Scientist: The target is an MBG domain-containing protein from Pseudomonas aeruginosa, possibly just one domain of it, and the binder is a nanobody.

Target: VYGINQGGLGRISGNYDLDYKGNNLTINKALLNVIAEGKTKVYGDADPRLTYPVSGLRNGDSAGSILTGGLNRDAGENVGVYGINQGDLALNSGNYDLSYQGNNLTITKALLNVIADA

Starting nanobody: QVQLQESGGGLVQAGGSLRLSCAAAGRISSNGFMGWFRQAPGKEREFVGTMDLSDGDTYYADSVKGRFIISRDNAKNTVYLQMNSLKPEDTAVYYCAATGDDDIPPGAYVYWGQGTQVTVSS

This is the structural model for those sequences.
Amino acid sequence: VYGINQGGLGRISGNYDLDYKGNNLTINKALLNVIAEGKTKVYGDADPRLTYPVSGLRNGDSAGSILTGGLNRDAGENVGVYGINQGDLALNSGNYDLSYQGNNLTITKALLNVIADA
Amino acid sequence: QVQLQESGGGLVQAGGSLRLSCAAAGRISSNGFMGWFRQAPGKEREFVGTMDLSDGDTYYADSVKGRFIISRDNAKNTVYLQMNSLKPEDTAVYYCAATGDDDIPPGAYVYWGQGTQVTVSS
């Protein structure tokens, strides 16, 4: 909360007291939205790198200065659906609140070719 | 510090093709991502596709796989989105986006273009 000075405001009439107090400027935190992107891989492939758009950056702030860490995902390598989680992604700034929305990594079946020789 | 500018949007008939370009001014890290998002009226922004700049691998949303192709011209710091077999459902503002310097934080798209309108008429 920051103070605001009364500049230039004067009395309107000598019959009234002007009760001006500097009102504080309240700077509310900006909302930084992080929405994980869904990913797919074939069974046996390496995991794709996890990604997300960042929206809500203010005042020219860089994401690298206000975020630390990164996303992770539920463990497992079998065919199935695995949550993509916030992991250790965290704010390194008191000027933001972080909103996280997850998504999934889907592991699909690999194709096995069986060819019979003559 | 990086500025992205999309171009190539417009009106196209269903079944047609359109190629978008995203030119980057400034230094783009070779270990990040540069790609495309879109937002249709009344819908949330959605991922379209991206290129991993470290190896050139591309990744696409299911709704565009097989129809959209991302390529790049490293000499010009430019990424392209070739959109084929367009459908009315592809109508949206298309945004180019890039991850931060040295991909920090990893995978975060922090640079955004102003968007280019693509309209697909039936």
């Amino acid at each position: 909360v920051y103070g605001i000075n009364q500049g230039g405001l004067g009395r309107i009439s000598g019959n009234y007291d002007l009760d001006y107090k500097g009102n504080n400027l309240t700077i509310n935190k900006a909302l930084l939205n992080v929405i994980a992107e869904g990913k797919t891989k074939v069974y046996g492939d390496a995991d794709p790198r996890l990604t997300y758009p960042v929206s809500g950056l203010r005042n020219g702030d860089s994401a690298g200065s206000i975020l630390t860490g990164g996303l992770n995902r539920d463990a497992g390598e079998n065919v199935g659906v695995y949550g993509i989680n916030q992991g250790d992604l965290a704010l390194n700034s008191g000027n933001y609140d972080l909103s996280y929305q997850g998504n999934n990594l889907t592991i699909t079946k690999a194709l096995l070719n069986v060819i019979a020789d003559a | 510090q990086v500025q992205l500018q999309e171009s190539g949007g417009g009106l196209v008939q269903a079944g047609g093709s359109l190629r978008l370009s995203c030119a980057a001014a400034g230094r783009i890290s070779s270990n990040g991502f540069m790609g495309w998002f879109r937002q249709a009226p009344g819908k949330e922004r959605e991922f379209v596709g991206t290129m991993d700049l470290s190896d050139g691998d591309t990744y696409y949303a299911d709704s565009v796989k097989g129809r959209f192709i991302i390529s790049r011209d490293n000499a010009k710091n430019t990424v392209y989105l070739q959109m084929n077999s367009l459908k009315p459902e592809d109508t949206a503002v298309y945004y180019c986006a890039a991850t931060g310097d040295d991909d920090i934080p990893p995978g975060a798209y922090v640079y955004w273009g102003q968007g280019t309108q693509v309209t697909v008429s039936s």

Where is the site?

Colleague: It is mostly loops, chiefly the target's Pro48 to Ser55 and Leu67 to Leu71, with a little strand at Lys39 and Thr40 and helix at Ala63 and Gly64. Numbering runs sequentially along each chain, with no antibody scheme. Every complex we discuss is a computed model, and every outcome is a prediction drawn from it, not a measurement.

Scientist: What does G107R, in CDR3, do?

Colleague: It is expected to hurt. A flexible glycine becomes a long, charged arginine, but neither this mutant nor the starting design docks convincingly, so contacts cannot explain why. The starting design remains the parent, the best so far, on which the next mutant is built.

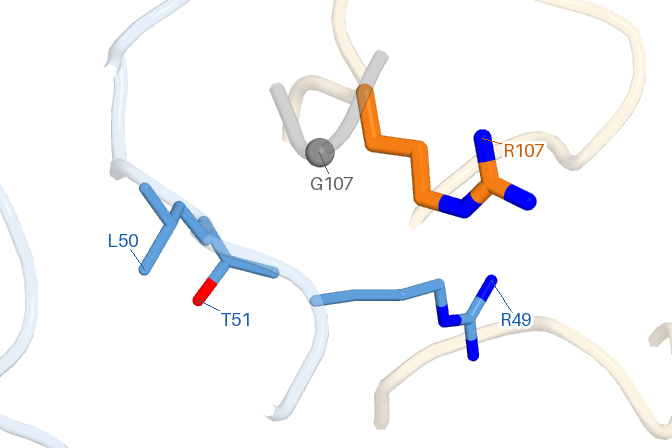
G107R near the target's Arg49, Leu50 and Thr51, with the old side chain gray, the new one orange and target residues blue. Throughout, dashed lines are the polar contacts of just the one model drawn; the text goes by what most predictions agree on, which may be fewer bonds.

Scientist: And A108V+Y109M, in the same loop?

Colleague: Predicted binding is reduced. The pair adds a branched side chain and removes an aromatic ring. With the binder's placement still uncertain, neither change can be singled out, and both are dropped.

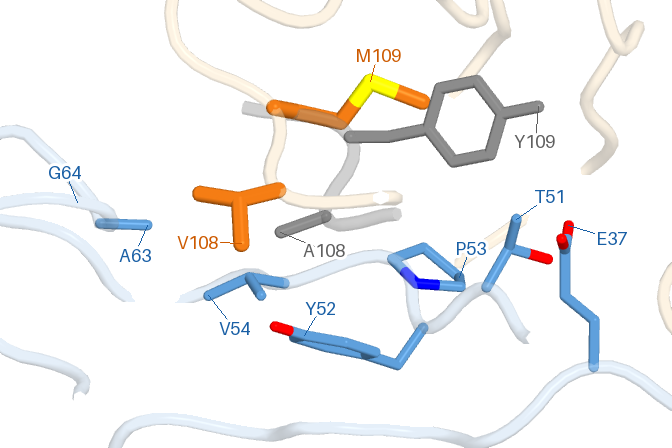
A108V+Y109M near the target's Glu37 and Thr51 to Val54.

Scientist: What about Y59Q+I104S, in CDR2 and CDR3?

Colleague: This mutant is more likely to bind, by the model, and becomes the parent. A well-defined complex now appears. The binder's Gln59 lies against the target's Lys39 and hydrogen-bonds to the backbone of Thr40, while the binder's Ser104 only grazes the target's Gly64. Glutamine's amide suits an exposed backbone, but the two changes arrive together, so the credit is shared.

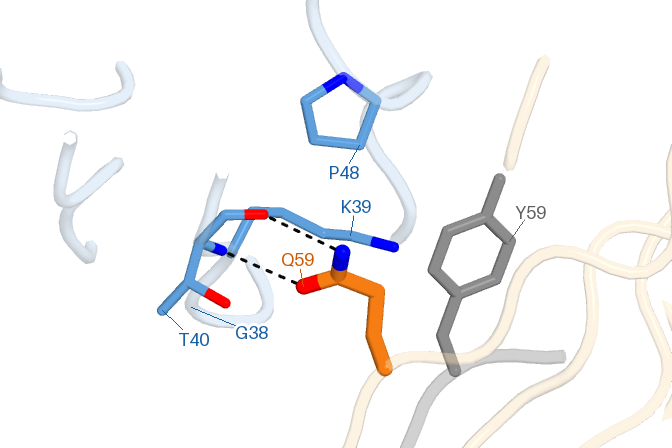
Y59Q beside the target's Lys39, Thr40 and Pro48.

Scientist: How does Y109S fare?

Colleague: It is predicted to be strongly deleterious. In the parent, Tyr109 rests against the target's Glu37, Thr51, Tyr52 and Pro53, and its backbone pairs with those of Tyr52 and Val54. With serine, no reliable complex emerges. Serine could make the same backbone bonds, so the missing bulk of the ring is the likely problem.

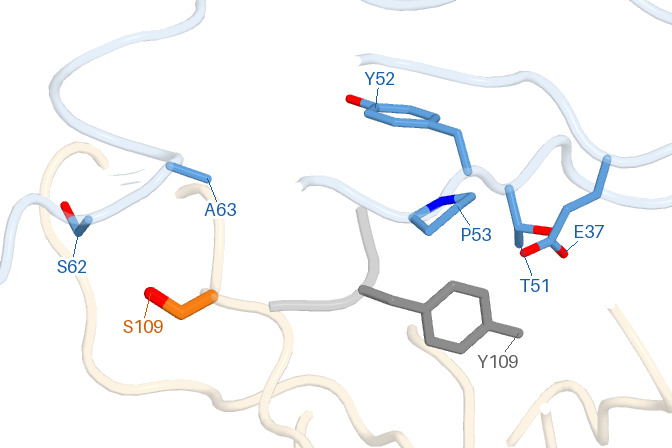
Y109S laid onto the parent's pose, near the target's Glu37, Thr51, Tyr52 and Pro53.

Scientist: And Y109F?

Colleague: Predicted binding is improved, and this is the new parent. Phe109 keeps the backbone bonds and still meets the target's Glu37, Thr51 and Tyr52, though not Pro53. Elsewhere, the binder's Asp103 gains a salt bridge to the target's Arg49 and its Val110 reaches the target's Val54, while its Pro105 leaves Gly64. The hydroxyl seems dispensable, and the gain may come from the loop settling differently.

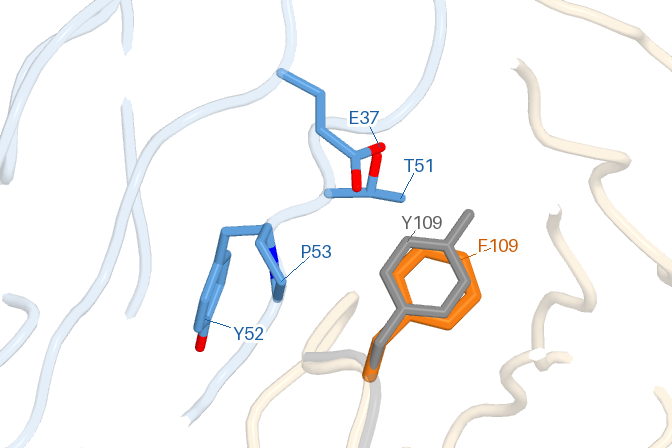
Y109F among the target's Glu37, Thr51, Tyr52 and Pro53.

Scientist: What happens with P106R, also in CDR3?

Colleague: It is predicted to be neutral, so the parent stays. The proline only brushes the target's Leu50, Tyr52 and Gly69. Arginine forms a salt bridge with the target's Asp88, and its backbone hydrogen-bonds to Tyr52 and Gly69. Those additions bring no clear gain, perhaps because losing proline's rigidity offsets them.

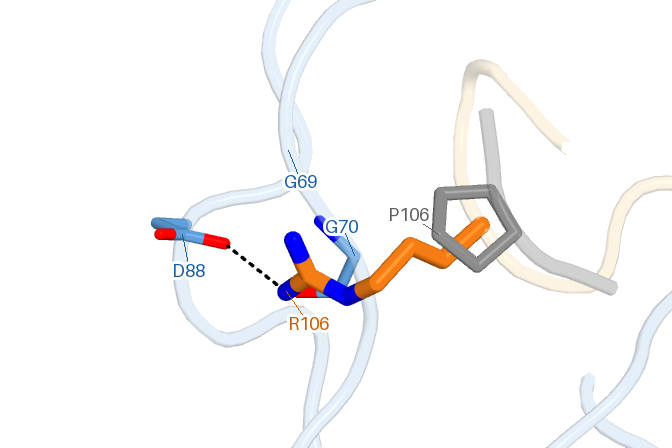
P106R near the target's Gly69, Gly70 and Asp88.

Scientist: How about D52Q+P106N, in CDR2 and CDR3?

Colleague: That is expected to hurt badly. The parent's Asp52 forms a salt bridge with the target's Arg49, which uncharged glutamine cannot do, and the mutant has no dependable docked position. The lost charge is a plausible cause, though asparagine in place of the lightly engaged Pro106 could contribute.

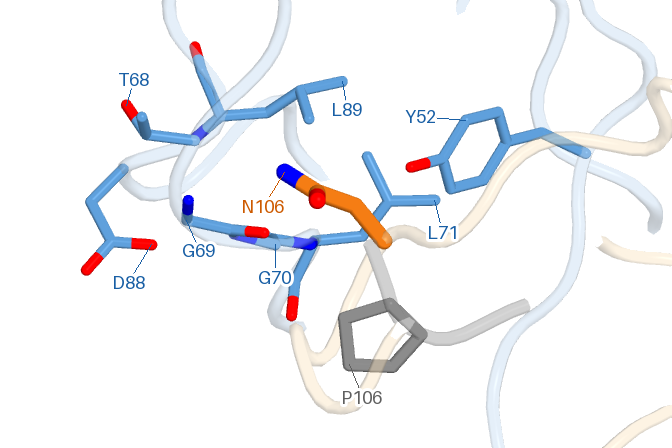
P106N laid onto the parent's pose, near the target's Tyr52, Gly69 and Asp88.

Scientist: And D52Q+P106R?

Colleague: This mutant is far less likely to bind, by the model, and again fails to settle on the target. Since P106R alone is neutral on this same parent, the comparison points to D52Q, probably through the loss of a negative partner for the target's Arg49. The parent keeps Asp52.

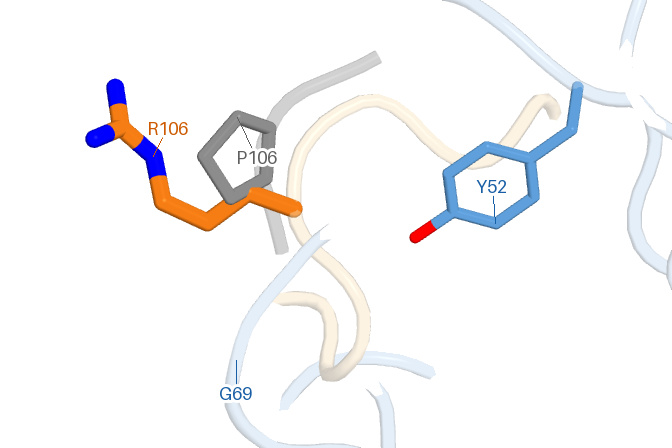
P106R laid onto the parent's pose, near the target's Tyr52 and Gly69.

Scientist: What does Q59Y do, restoring the original residue?

Colleague: Predicted binding is reduced. Like glutamine, tyrosine contacts the target's Lys39 and Pro48, but it lacks the hydrogen bond to the Thr40 backbone. The binder's Asp103 also loses its salt bridge, while its Pro105 and Phe109 pick up the target's Gly64 and Pro53, respectively. This isolates position 59 and suggests that glutamine's hydrogen bond matters. Gln59 stays.

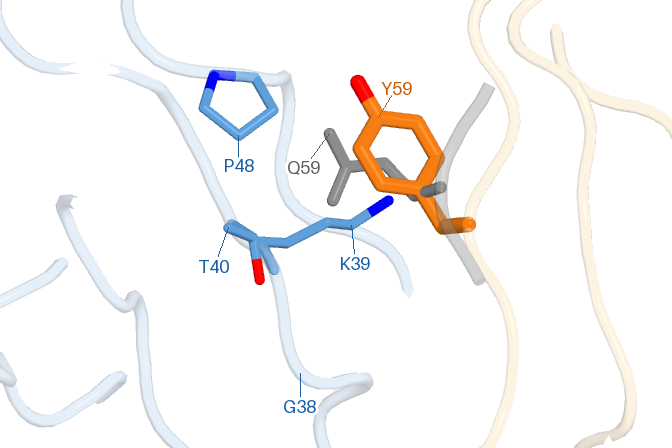
Q59Y beside the target's Lys39, Thr40 and Pro48.

Scientist: What about F33V, in CDR1?

Colleague: It is predicted to be beneficial and is carried forward. Valine sits against the same target residues as phenylalanine, Arg49 and Thr51, and the binder's Asp103 loses its salt bridge to Arg49. The contacts don't explain the gain, though a smaller hydrophobic side chain may fit more comfortably. That particular salt bridge appears optional.

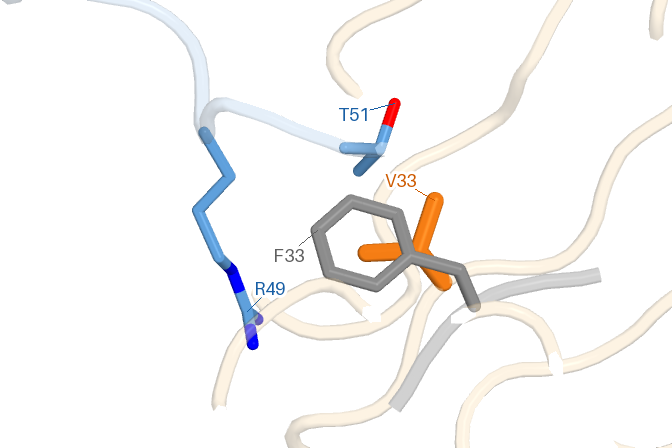
F33V against the target's Arg49 and Thr51.

Scientist: And V110I, in CDR3?

Colleague: Predicted binding is essentially unchanged. Isoleucine keeps valine's contact with the target's Val54 and extends to Ala63. The spot seems to accept either branched hydrophobic residue without rewarding the extra reach, so the parent retains valine.

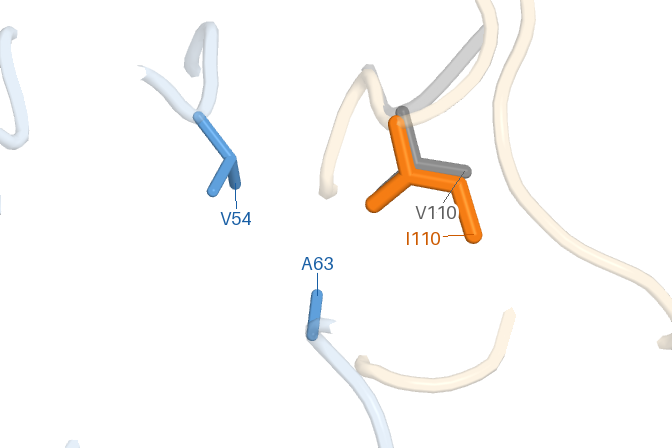
V110I near the target's Val54 and Ala63.

Scientist: How does Q59K fare?

Colleague: By the model, it makes the nanobody much less likely to bind. The parent's Gln59 nestles against the target's Lys39 and Pro48 and bonds to the Thr40 backbone, whereas the mutant finds no convincing position. Lysine lacks the amide and would put a positive charge beside Lys39, so repulsion is a reasonable inference. The change is dropped.

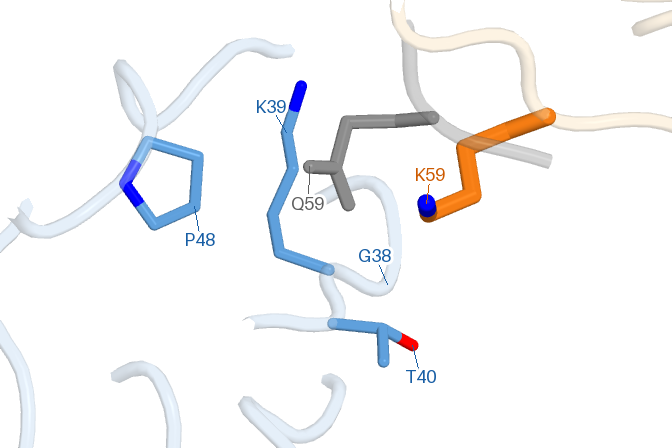
Q59K near the target's Lys39, Thr40 and Pro48.

Scientist: What about T50S+P106R, in CDR2 and CDR3?

Colleague: The pair is expected to help, and the mutant becomes the parent. The binder's Thr50 skims the target's Lys39 and Thr51, and serine skims only Lys39. Arg106 again makes the salt bridge to the target's Asp88 and bonds through its backbone to Tyr52 and Gly69, and now also lies along Gly69 and Gly70. Yet P106R is neutral on the earlier parent, before F33V, and T50S never appears alone, so neither change can claim the gain.

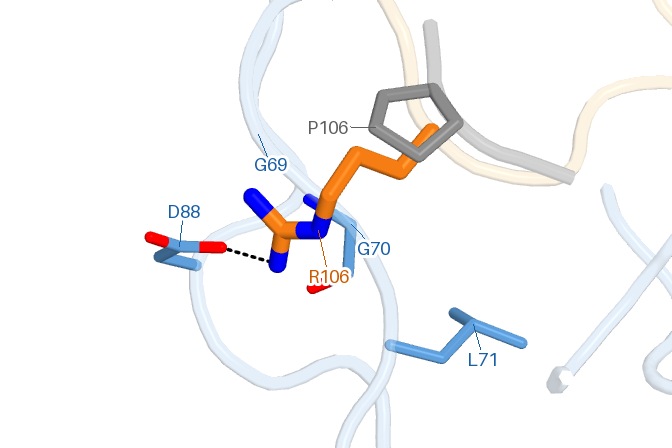
P106R near the target's Gly69, Gly70, Leu71 and Asp88.

Scientist: And S50N+F109Y?

Colleague: Together they are predicted to be neutral. The binder's Asn50 and Tyr109 each hydrogen-bond to the target's Glu37 and Thr51, and the ring keeps its neighbors. The binder's Asp103 regains its salt bridge, but its framework Phe37 loses touch with the target's Glu37. Polar groups give up bonds with water to bond with a target, which may be why nothing is gained. The parent stays.

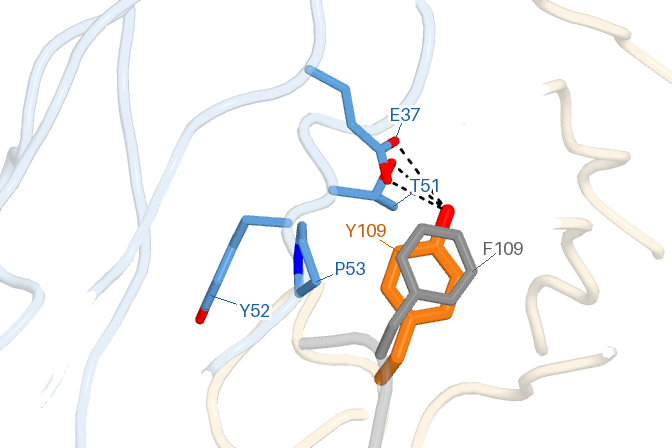
F109Y among the target's Glu37, Thr51, Tyr52 and Pro53.

Scientist: What does Q59Y do on this parent?

Colleague: Predicted binding is sharply reduced. As before, tyrosine keeps the contacts with the target's Lys39 and Pro48 but forfeits the bond to the Thr40 backbone. That supports keeping glutamine, although the contacts don't show why the penalty is larger here.

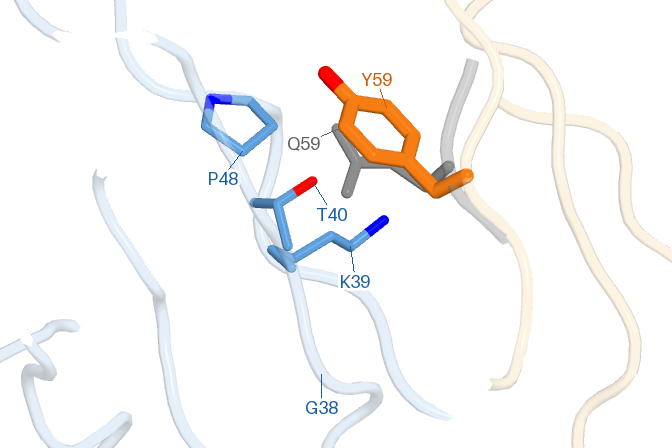
Q59Y next to the target's Lys39, Thr40 and Pro48.

Scientist: How about G32L+D52E, in CDR1 and CDR2?

Colleague: It is expected to make little difference, and is not kept. The binder's Gly32 has only a glancing contact with the target's Arg49, and leucine has no consistent contact. The binder's Glu52 trades aspartate's salt bridge for a hydrogen bond to the Arg49 backbone, while leaning against that residue. Set beside D52Q, this suggests that a negative charge nearby matters more than the exact salt bridge, though G32L clouds the comparison.

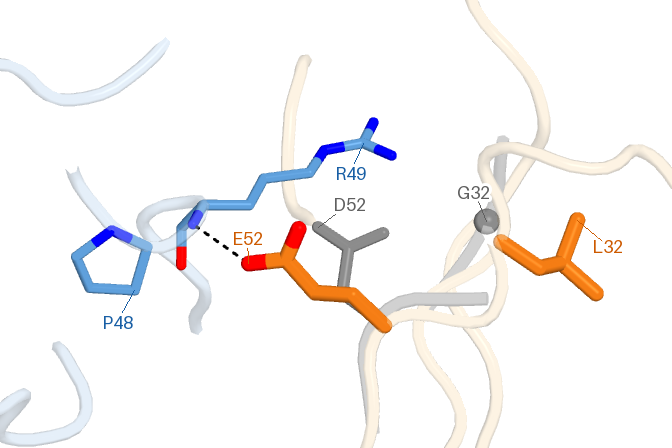
G32L+D52E near the target's Pro48 and Arg49.

Scientist: Which design is best overall?

Colleague: The one carrying F33V+T50S+Y59Q+I104S+P106R+Y109F. It is far more likely to bind than the starting design, by the model, and its predicted interface is well defined.

Final nanobody: QVQLQESGGGLVQAGGSLRLSCAAAGRISSNGVMGWFRQAPGKEREFVGSMDLSDGDTQYADSVKGRFIISRDNAKNTVYLQMNSLKPEDTAVYYCAATGDDDSPRGAFVYWGQGTQVTVSS

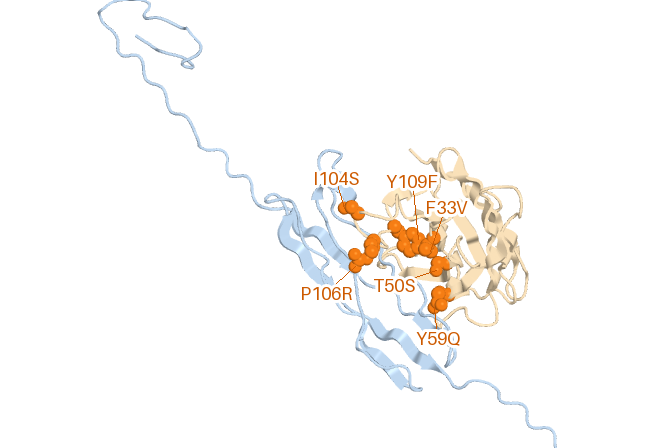
The whole final complex, with the target pale blue, the binder pale orange and side chains that differ from the start as orange spheres.

Scientist: So what does this target want from a binder?

Colleague: The predictions favor an aromatic ring at binder position 109, against the target's Glu37 and Thr51 to Pro53, with the backbones of the binder's Gly107 and Phe109 bonded to the target's Tyr52. The binder's framework Phe37, Phe47 and Trp112 add contacts around Glu37 and Pro53. They also favor glutamine at 59, reaching the target's Thr40 backbone, and an acidic residue at 52 facing Arg49, which the binder's Asn31 and Ser54 also hydrogen-bond to. Valine is preferred to phenylalanine at 33. Arginine at 106 suits the target's Asp88, but its predicted benefit appears only alongside Ser50 and Val33.

They argue against serine at 109, lysine or tyrosine at 59, glutamine at 52 and, on weaker evidence, arginine at 107. Extra contacts alone are no reason to expect tighter binding.